The binder, a nanobody, covered a largely helical surface of a DUF7793 domain-containing protein from Cytophaga sp., together with the adjoining loops. All structures and outcomes described here were computed rather than measured.

Target sequence: MSEHTIYEIEQLKHWIQDGIVHGVYKRDGIITLDVAKQIISLRLGMQNGEIHPAIAYLSESHIITPAARKYFAKEAYIGLTKMAVIVNSKMKSNFLNIYILIDKPVKPTRVFTNKEEAIKWLKS

Starting binder sequence: QVQLVESGGGLVQPGRSLRLSCAASGYTDLMIYAAWYRQAPGKQRELVASILYNGNTNYADSVKGRFTISRDNGKNTVYLQMNSLKPEDTAVYYCNVNGYDYWGQGTQVTVSS

Residues are numbered sequentially along each chain, not by an antibody scheme. Substitutions were made in the binder, and the residues named as their contacts belong to the target. Initially, the binder's CDR1 and CDR2 loops lay along the target helix spanning Lys37 to Gly45, while CDR3 reached Ile78. Each design was built on the running best and compared with it.

## Design 1

The substitutions were p.Leu52Ile/p.Gly99Tyr. Leu52 in CDR2 had rested on Leu42, and Gly99 in CDR3 had only grazed Leu44. Binding was predicted to be tighter than at the start, and this design became the running best.

Ile52 kept Leu42 and added Ser41. Tyr99 lay against Leu44, Gly49, Ile78 and Gly79, and hydrogen-bonded to the backbone of Leu44, Asn48 and Gly49. A ring with a polar tip plausibly suited this mix of nonpolar surface and exposed backbone, although its contribution was not isolated.

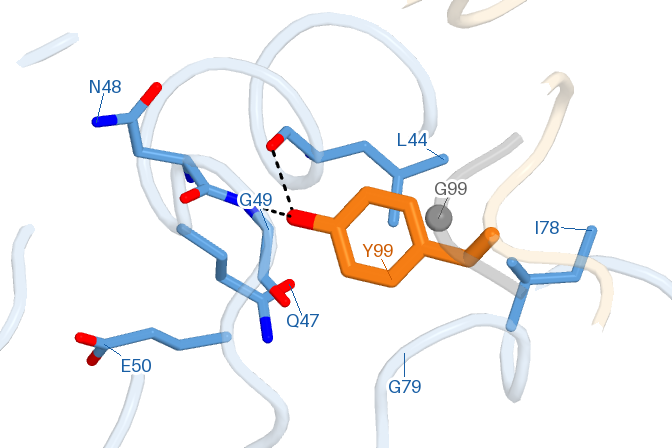
The p.Gly99Tyr site, with the old residue in gray, the new in orange and target residues, including Leu44, Gly49 and Ile78, in blue. Each close-up shows one of several predicted models, with close polar atoms joined by dashes; the discussion ignores those that don't recur across predictions.

## Design 2

In p.Asp29Ala/p.Leu30Ile, both changes fell in CDR1. Asp29 had sat near the like-charged Glu75, and Leu30 had brushed Lys37. The pair was predicted to be strongly affinity-reducing and was discarded.

The binder could not be placed reliably on the target. The earlier contacts did not explain this, since neither residue had made a clearly favorable one in the running best.

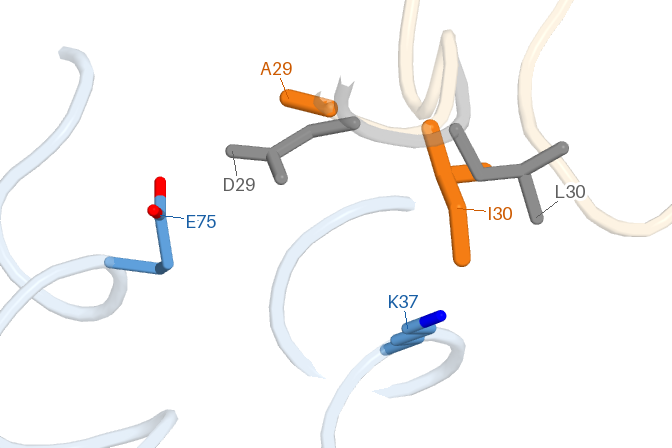
The p.Asp29Ala/p.Leu30Ile variant laid onto the earlier pose, beside target Lys37 and Glu75.

## Design 3

CDR1 received p.Leu30Asp/p.Ile32Leu. Leu30 had scarcely met Lys37, whereas Ile32 had contacted Lys37, Ile40, Ser41 and Leu44. The computed consequence was strengthened binding, and both substitutions were carried forward.

Asp30 formed a salt bridge with Lys37. Leu32 exchanged Leu44 for Tyr71 and kept a backbone hydrogen bond to Ser41, while the binder's Tyr33 gained hydrogen bonds to Asn48 and Gly49. Charge pairing beside a well-fitted aliphatic side chain may account for the gain.

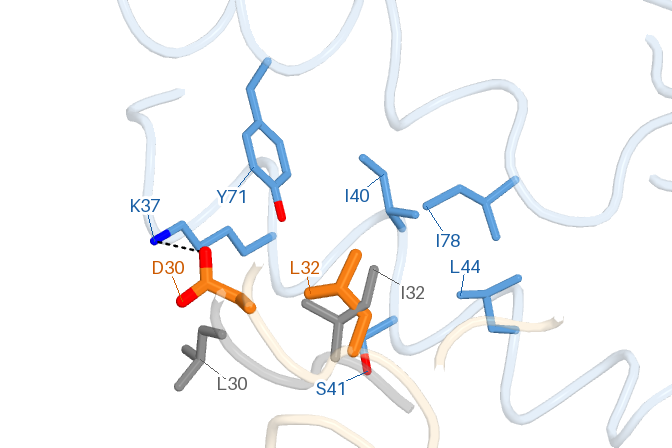
The p.Leu30Asp/p.Ile32Leu sites with target Lys37, Ile40, Ser41 and Tyr71.

## Design 4

This design combined p.Tyr33Phe/p.Ser50Gln/p.Tyr53Leu/p.Asn56Arg. Tyr33 in CDR1 had covered Leu44 and Gly45 and bonded to Asn48 and Gly49. In CDR2, Ser50 had bonded to Asn48, Tyr53 had engaged Asp34, Lys37, Gln38 and Ser41, and Asn56 had lacked a stable partner. The model suggested higher affinity, making this the running best.

Phe33 retained Leu44 and Gly45, and Leu53 retained Lys37 and its backbone bond to Ser41. The longer Gln50 bonded to both Asn48 and the Gly45 backbone, and Arg56 reached Tyr7. These additions perhaps outweighed the lost tyrosine hydrogen bonds.

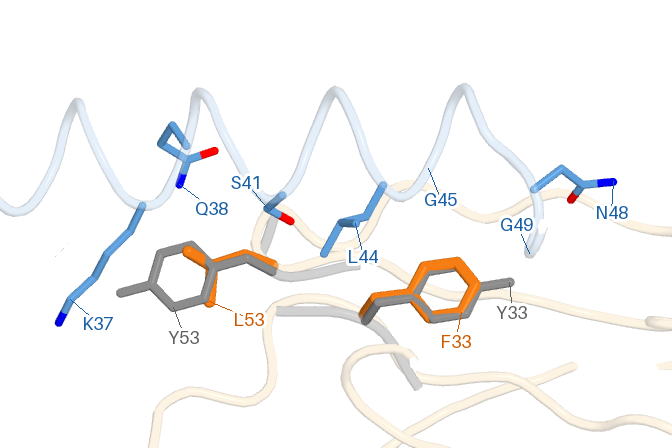
The p.Tyr33Phe/p.Tyr53Leu sites with target Lys37, Ser41, Leu44 and Gly45.

## Design 5

The substitutions p.Leu32His/p.Arg56Phe replaced a leucine set among Lys37, Ile40, Ser41 and Tyr71, and an arginine lying on Tyr7. Modelled binding deteriorated sharply, and neither was kept.

His32 hydrogen-bonded to Tyr71 and reached Glu75 and Ile78, but left Lys37 and Ser41. Phe56 found no lasting partner, and the binder's Phe33 lost Leu44 and Gly45. The polar ring may have drawn CDR1 away from its seat on the helix.

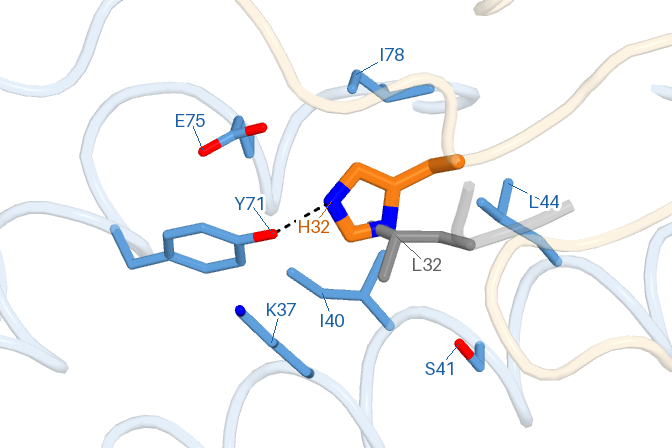
The p.Leu32His site with target Ile40, Tyr71, Glu75 and Ile78.

## Design 6

Next came p.Asp30Asn/p.Arg56Lys/p.Asn58Asp/p.Tyr99Phe. Asp30 had paired with Lys37, Arg56 had met Tyr7, Asn58 in CDR2 had grazed Asn48, and Tyr99 had bonded to the Leu44 and Gly49 backbone. Binding was predicted to be looser, so the running best stood.

Asn30 offered Lys37 only a neutral hydrogen bond, Lys56 lost Tyr7, and Asp58 remained peripheral. Phe99 still lay on Leu44 but, lacking a hydroxyl, lost the backbone bonds. Any of these losses could have mattered.

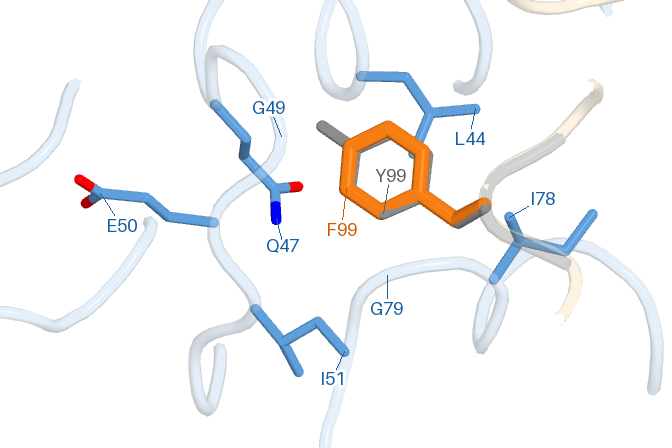
The p.Tyr99Phe site with target Leu44, Gln47, Gly49 and Gly79.

## Design 7

With p.Asp30Glu/p.Tyr99Lys, the changes affected the partner of Lys37 and the ring between Leu44, Gly49 and Ile78. The pair was classed computationally as strongly affinity-reducing and was dropped.

Glu30 preserved the salt bridge, whereas Lys99 made no stable contact. Position 99 was therefore the likelier cause, as a flexible, charged chain is a poor replacement for a ring on a largely nonpolar surface.

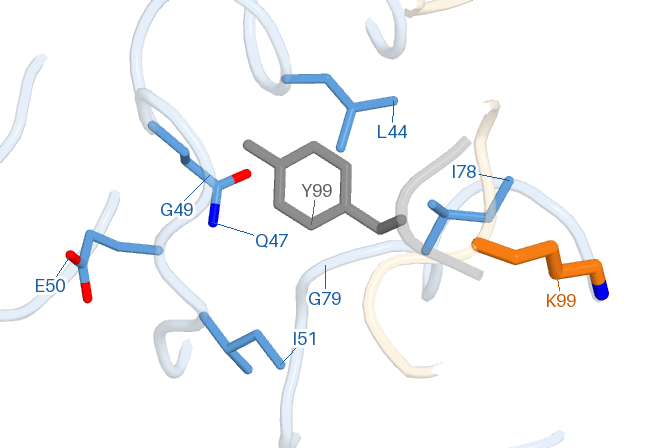
The p.Tyr99Lys site with target Leu44, Gly49, Ile78 and Gly79.

## Design 8

The pair p.Leu32Gln/p.Gln50Thr altered the leucine beside Ile40 and Tyr71 and the glutamine bridging Gly45 and Asn48. The predicted consequence was weakened binding, and the running best was retained.

Gln32 hydrogen-bonded to Tyr71 and the Lys37 backbone but lost Ile40, while the shorter Thr50 hardly reached Asn48. The new polar bonds apparently did not repay the lost nonpolar contact and reach.

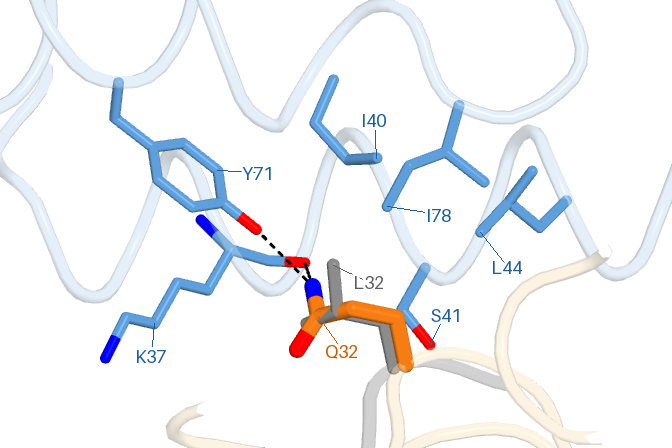
The p.Leu32Gln site with target Lys37, Ile40, Ser41 and Tyr71.

## Design 9

Two starting residues returned in p.Phe33Tyr/p.Tyr99Gly. Phe33 had covered Leu44 and Gly45, and Tyr99 had spanned Leu44, Gly49, Ile78 and Gly79. The model suggested lower affinity, and the reversions were set aside.

Tyr33 kept those contacts and bonded to the Gly49 backbone, but Gly99 merely skimmed Gly49 and Ile51. The binder's Asp30 and Leu32 also stopped packing against Lys37. Removal of the CDR3 ring was the more probable cause.

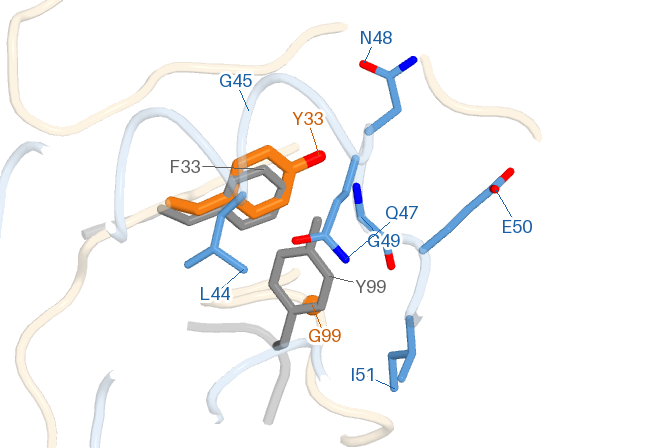
The p.Phe33Tyr/p.Tyr99Gly sites with target Leu44, Gly45, Gly49 and Ile51.

## Design 10

The substitutions were p.Asp29Arg/p.Asn58Gly. Asp29 had faced the similarly charged Glu75, and Asn58 had lain at the edge of Asn48. Predicted binding remained comparable, and the running best was unchanged.

Arg29 formed a salt bridge with Glu75, while Gly58 had no steady partner. Turning repulsion into attraction brought no evident net gain, possibly because water screens exposed charges or because the glycine offset it.

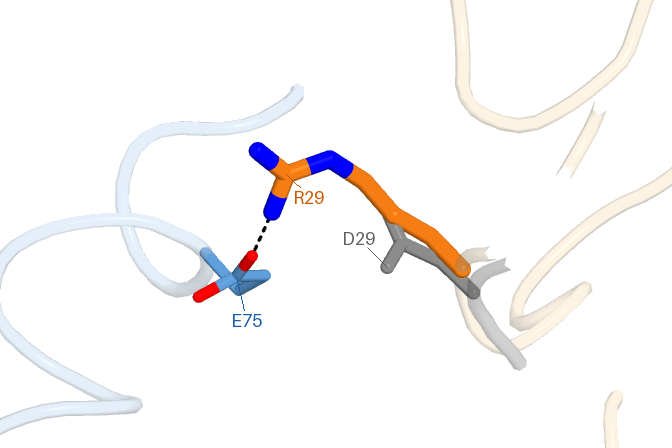
The p.Asp29Arg site with target Glu75.

## Design 11

This design carried p.Asp30Ser/p.Ile52Lys/p.Arg56Ile/p.Tyr99Trp. The original residues had engaged Lys37, Leu42, Tyr7 and the patch around Leu44 and Gly49, respectively. Binding was predicted to be far looser, and nothing was carried forward.

No dependable pose emerged, so the cause could not be located. Loss of the salt bridge, a charge beside Leu42 and a bulkier ring at position 99 were all plausible contributors.

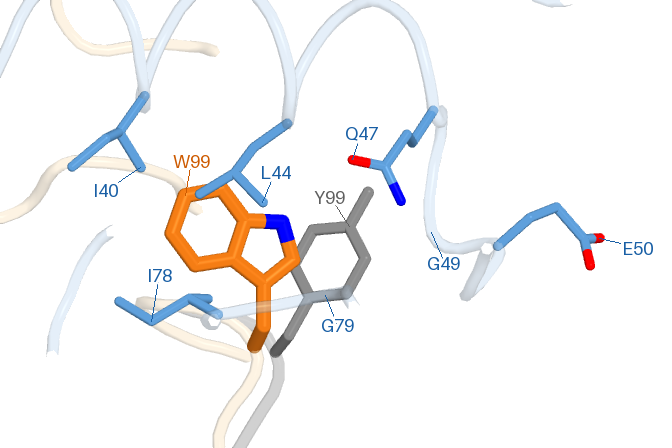
The p.Tyr99Trp site laid onto the earlier pose, with target Leu44, Gly49 and Ile78.

## Design 12

CDR2 received p.Ile52Pro/p.Asn54Arg/p.Arg56Phe/p.Asn58Arg. Ile52 had contacted Leu42 and Arg56 had contacted Tyr7, while Asn54 had grazed Gln38 and Leu42, and Asn58 had grazed Asn48. The set was predicted to be affinity-reducing and was not adopted.

Arg54 gained Gln38 and Ser41, and Arg58 bonded to the Gly45 and Met46 backbone. However, Pro52 moved from Leu42 to Gly45, Phe56 lost Tyr7, and the binder's Tyr99 lost Ile78. The added polar contacts seemingly failed to replace this packing.

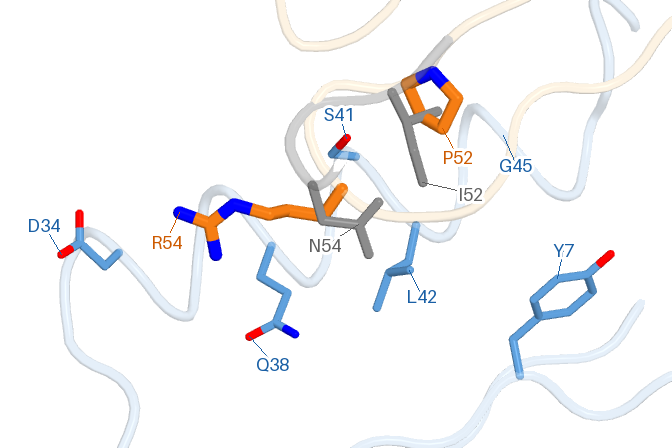
The p.Ile52Pro/p.Asn54Arg sites with target Gln38, Ser41, Leu42 and Gly45.

## Design 13

In p.Leu32Gly/p.Asn98Asp, Leu32 had occupied the site between Lys37, Ile40, Ser41 and Tyr71, and Asn98 in CDR3 had brushed Ile78. The computed consequence was greatly weakened binding, and the design was discarded.

Gly32 kept only the backbone bond to Ser41, and Asp98 lay marginally against Leu44 and Ile78. Emptying the leucine's site probably cost affinity, and a charge near nonpolar residues may have added to the penalty.

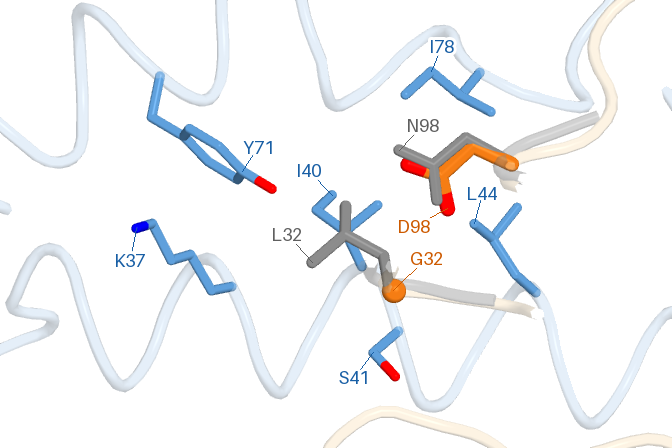
The p.Leu32Gly/p.Asn98Asp sites with target Ile40, Ser41, Leu44 and Ile78.

## Design 14

The substitutions p.Asp30Arg/p.Leu32Phe/p.Asn58Ser/p.Tyr99Glu replaced residues that had, in turn, paired with Lys37, contacted Ile40 and Tyr71, grazed Asn48, and bonded to Leu44 and Gly49. The model suggested much lower affinity, leaving the running best in place.

The complex could not be modelled with confidence. Arg30 might have repelled Lys37, Phe32 might have crowded its site, and Glu99 might have been ill suited to nonpolar surface and backbone carbonyls.

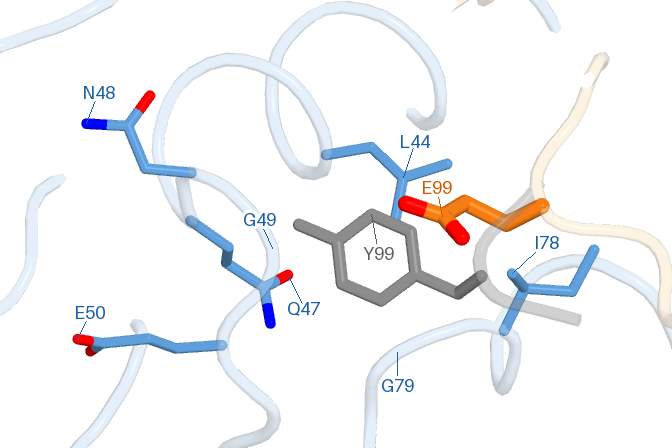
The p.Tyr99Glu site with target Leu44, Gly49, Ile78 and Gly79.

## Design 15

The pair p.Leu32Ser/p.Tyr99Asn put small polar residues where leucine had met Ile40 and Tyr71 and tyrosine had met Leu44 and Ile78. Modelled binding deteriorated, and neither was retained.

Ser32 held only Ser41. Asn99 bonded to the Gly49 and Glu50 backbone but lost Leu44, Ile78 and Gly79. Hydrogen bonds without the surrounding nonpolar contact again appeared insufficient.

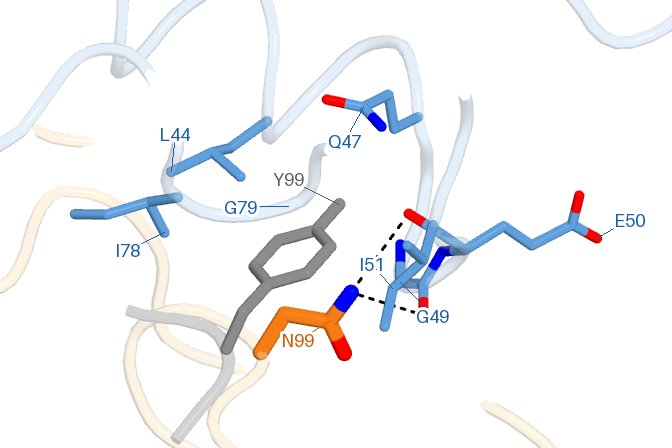
The p.Tyr99Asn site with target Leu44, Gly49, Glu50 and Ile78.

## Design 16

This design comprised p.Leu32Val/p.Phe33Val/p.Arg56Tyr/p.Asn58Gln. Leu32 and Phe33 had lined the helix from Lys37 to Gly45, Arg56 had touched Tyr7, and Asn58 had skimmed Asn48. Binding was predicted to be looser, and the running best was kept.

The binder shifted, taking Val32 to Glu75 and Ile78 and leaving Val33 with almost no contact. Tyr56 lost Tyr7, although Gln58 bonded to Gly45 and Asn48. The valines were perhaps too short to hold CDR1 in place.

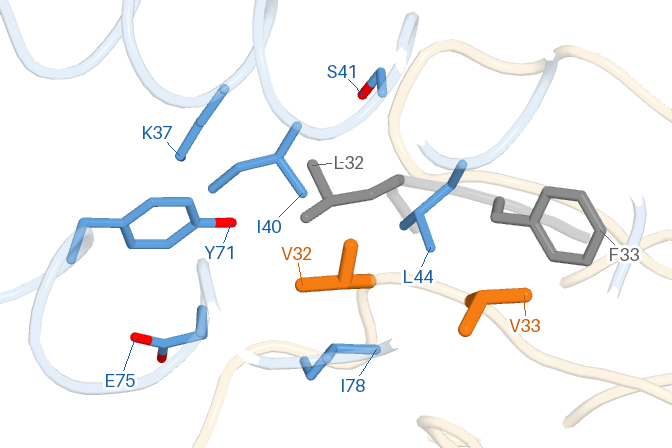
The p.Leu32Val/p.Phe33Val sites with target Ile40, Leu44, Glu75 and Ile78.

## The overall best and the target's preferences

Design 4, which accumulated the substitutions of designs 1, 3 and 4, was the overall best. It was predicted to bind far better than the starting nanobody, with a confidently modelled interface.

Final binder sequence: QVQLVESGGGLVQPGRSLRLSCAASGYTDDMLFAAWYRQAPGKQRELVAQIILNGRTNYADSVKGRFTISRDNGKNTVYLQMNSLKPEDTAVYYCNVNYYDYWGQGTQVTVSS

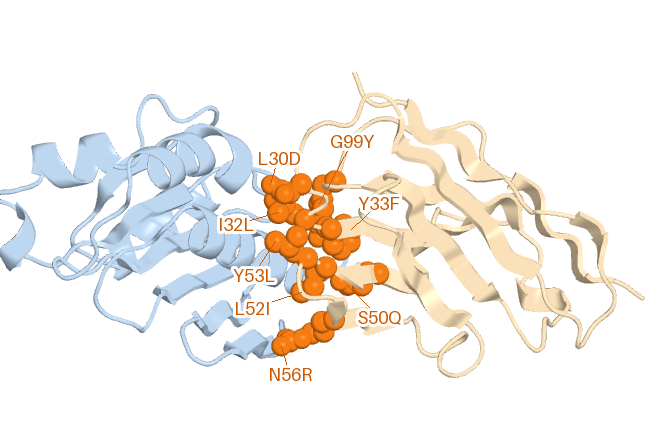
The final complex, with the target in pale blue, the binder in pale orange and side chains that differ from the start as orange spheres.

Because substitutions always came in groups, preferences at individual positions remained inferences. The predictions favored an interface carried by binder Leu32, a medium-sized aliphatic residue against Ile40 and Tyr71, and Tyr99, whose ring covered Leu44 and Ile78 while it hydrogen-bonded to the target backbone. Around these they favored aspartate at position 30 for Lys37, an aromatic ring at 33 over Leu44 and Gly45, and glutamine at 50 to reach Gly45 and Asn48. Aliphatic residues at 52 and 53, against Leu42 and Lys37, and arginine at 56, against Tyr7, completed the surface. A salt bridge from position 29 to Glu75 brought no evident benefit.

The predictions disfavored designs with smaller, polar or aromatic residues at position 32, and those replacing the tyrosine at 99, especially with a charge or tryptophan. They also weighed against giving up the acid at 30, and against trading nonpolar packing for additional hydrogen bonds.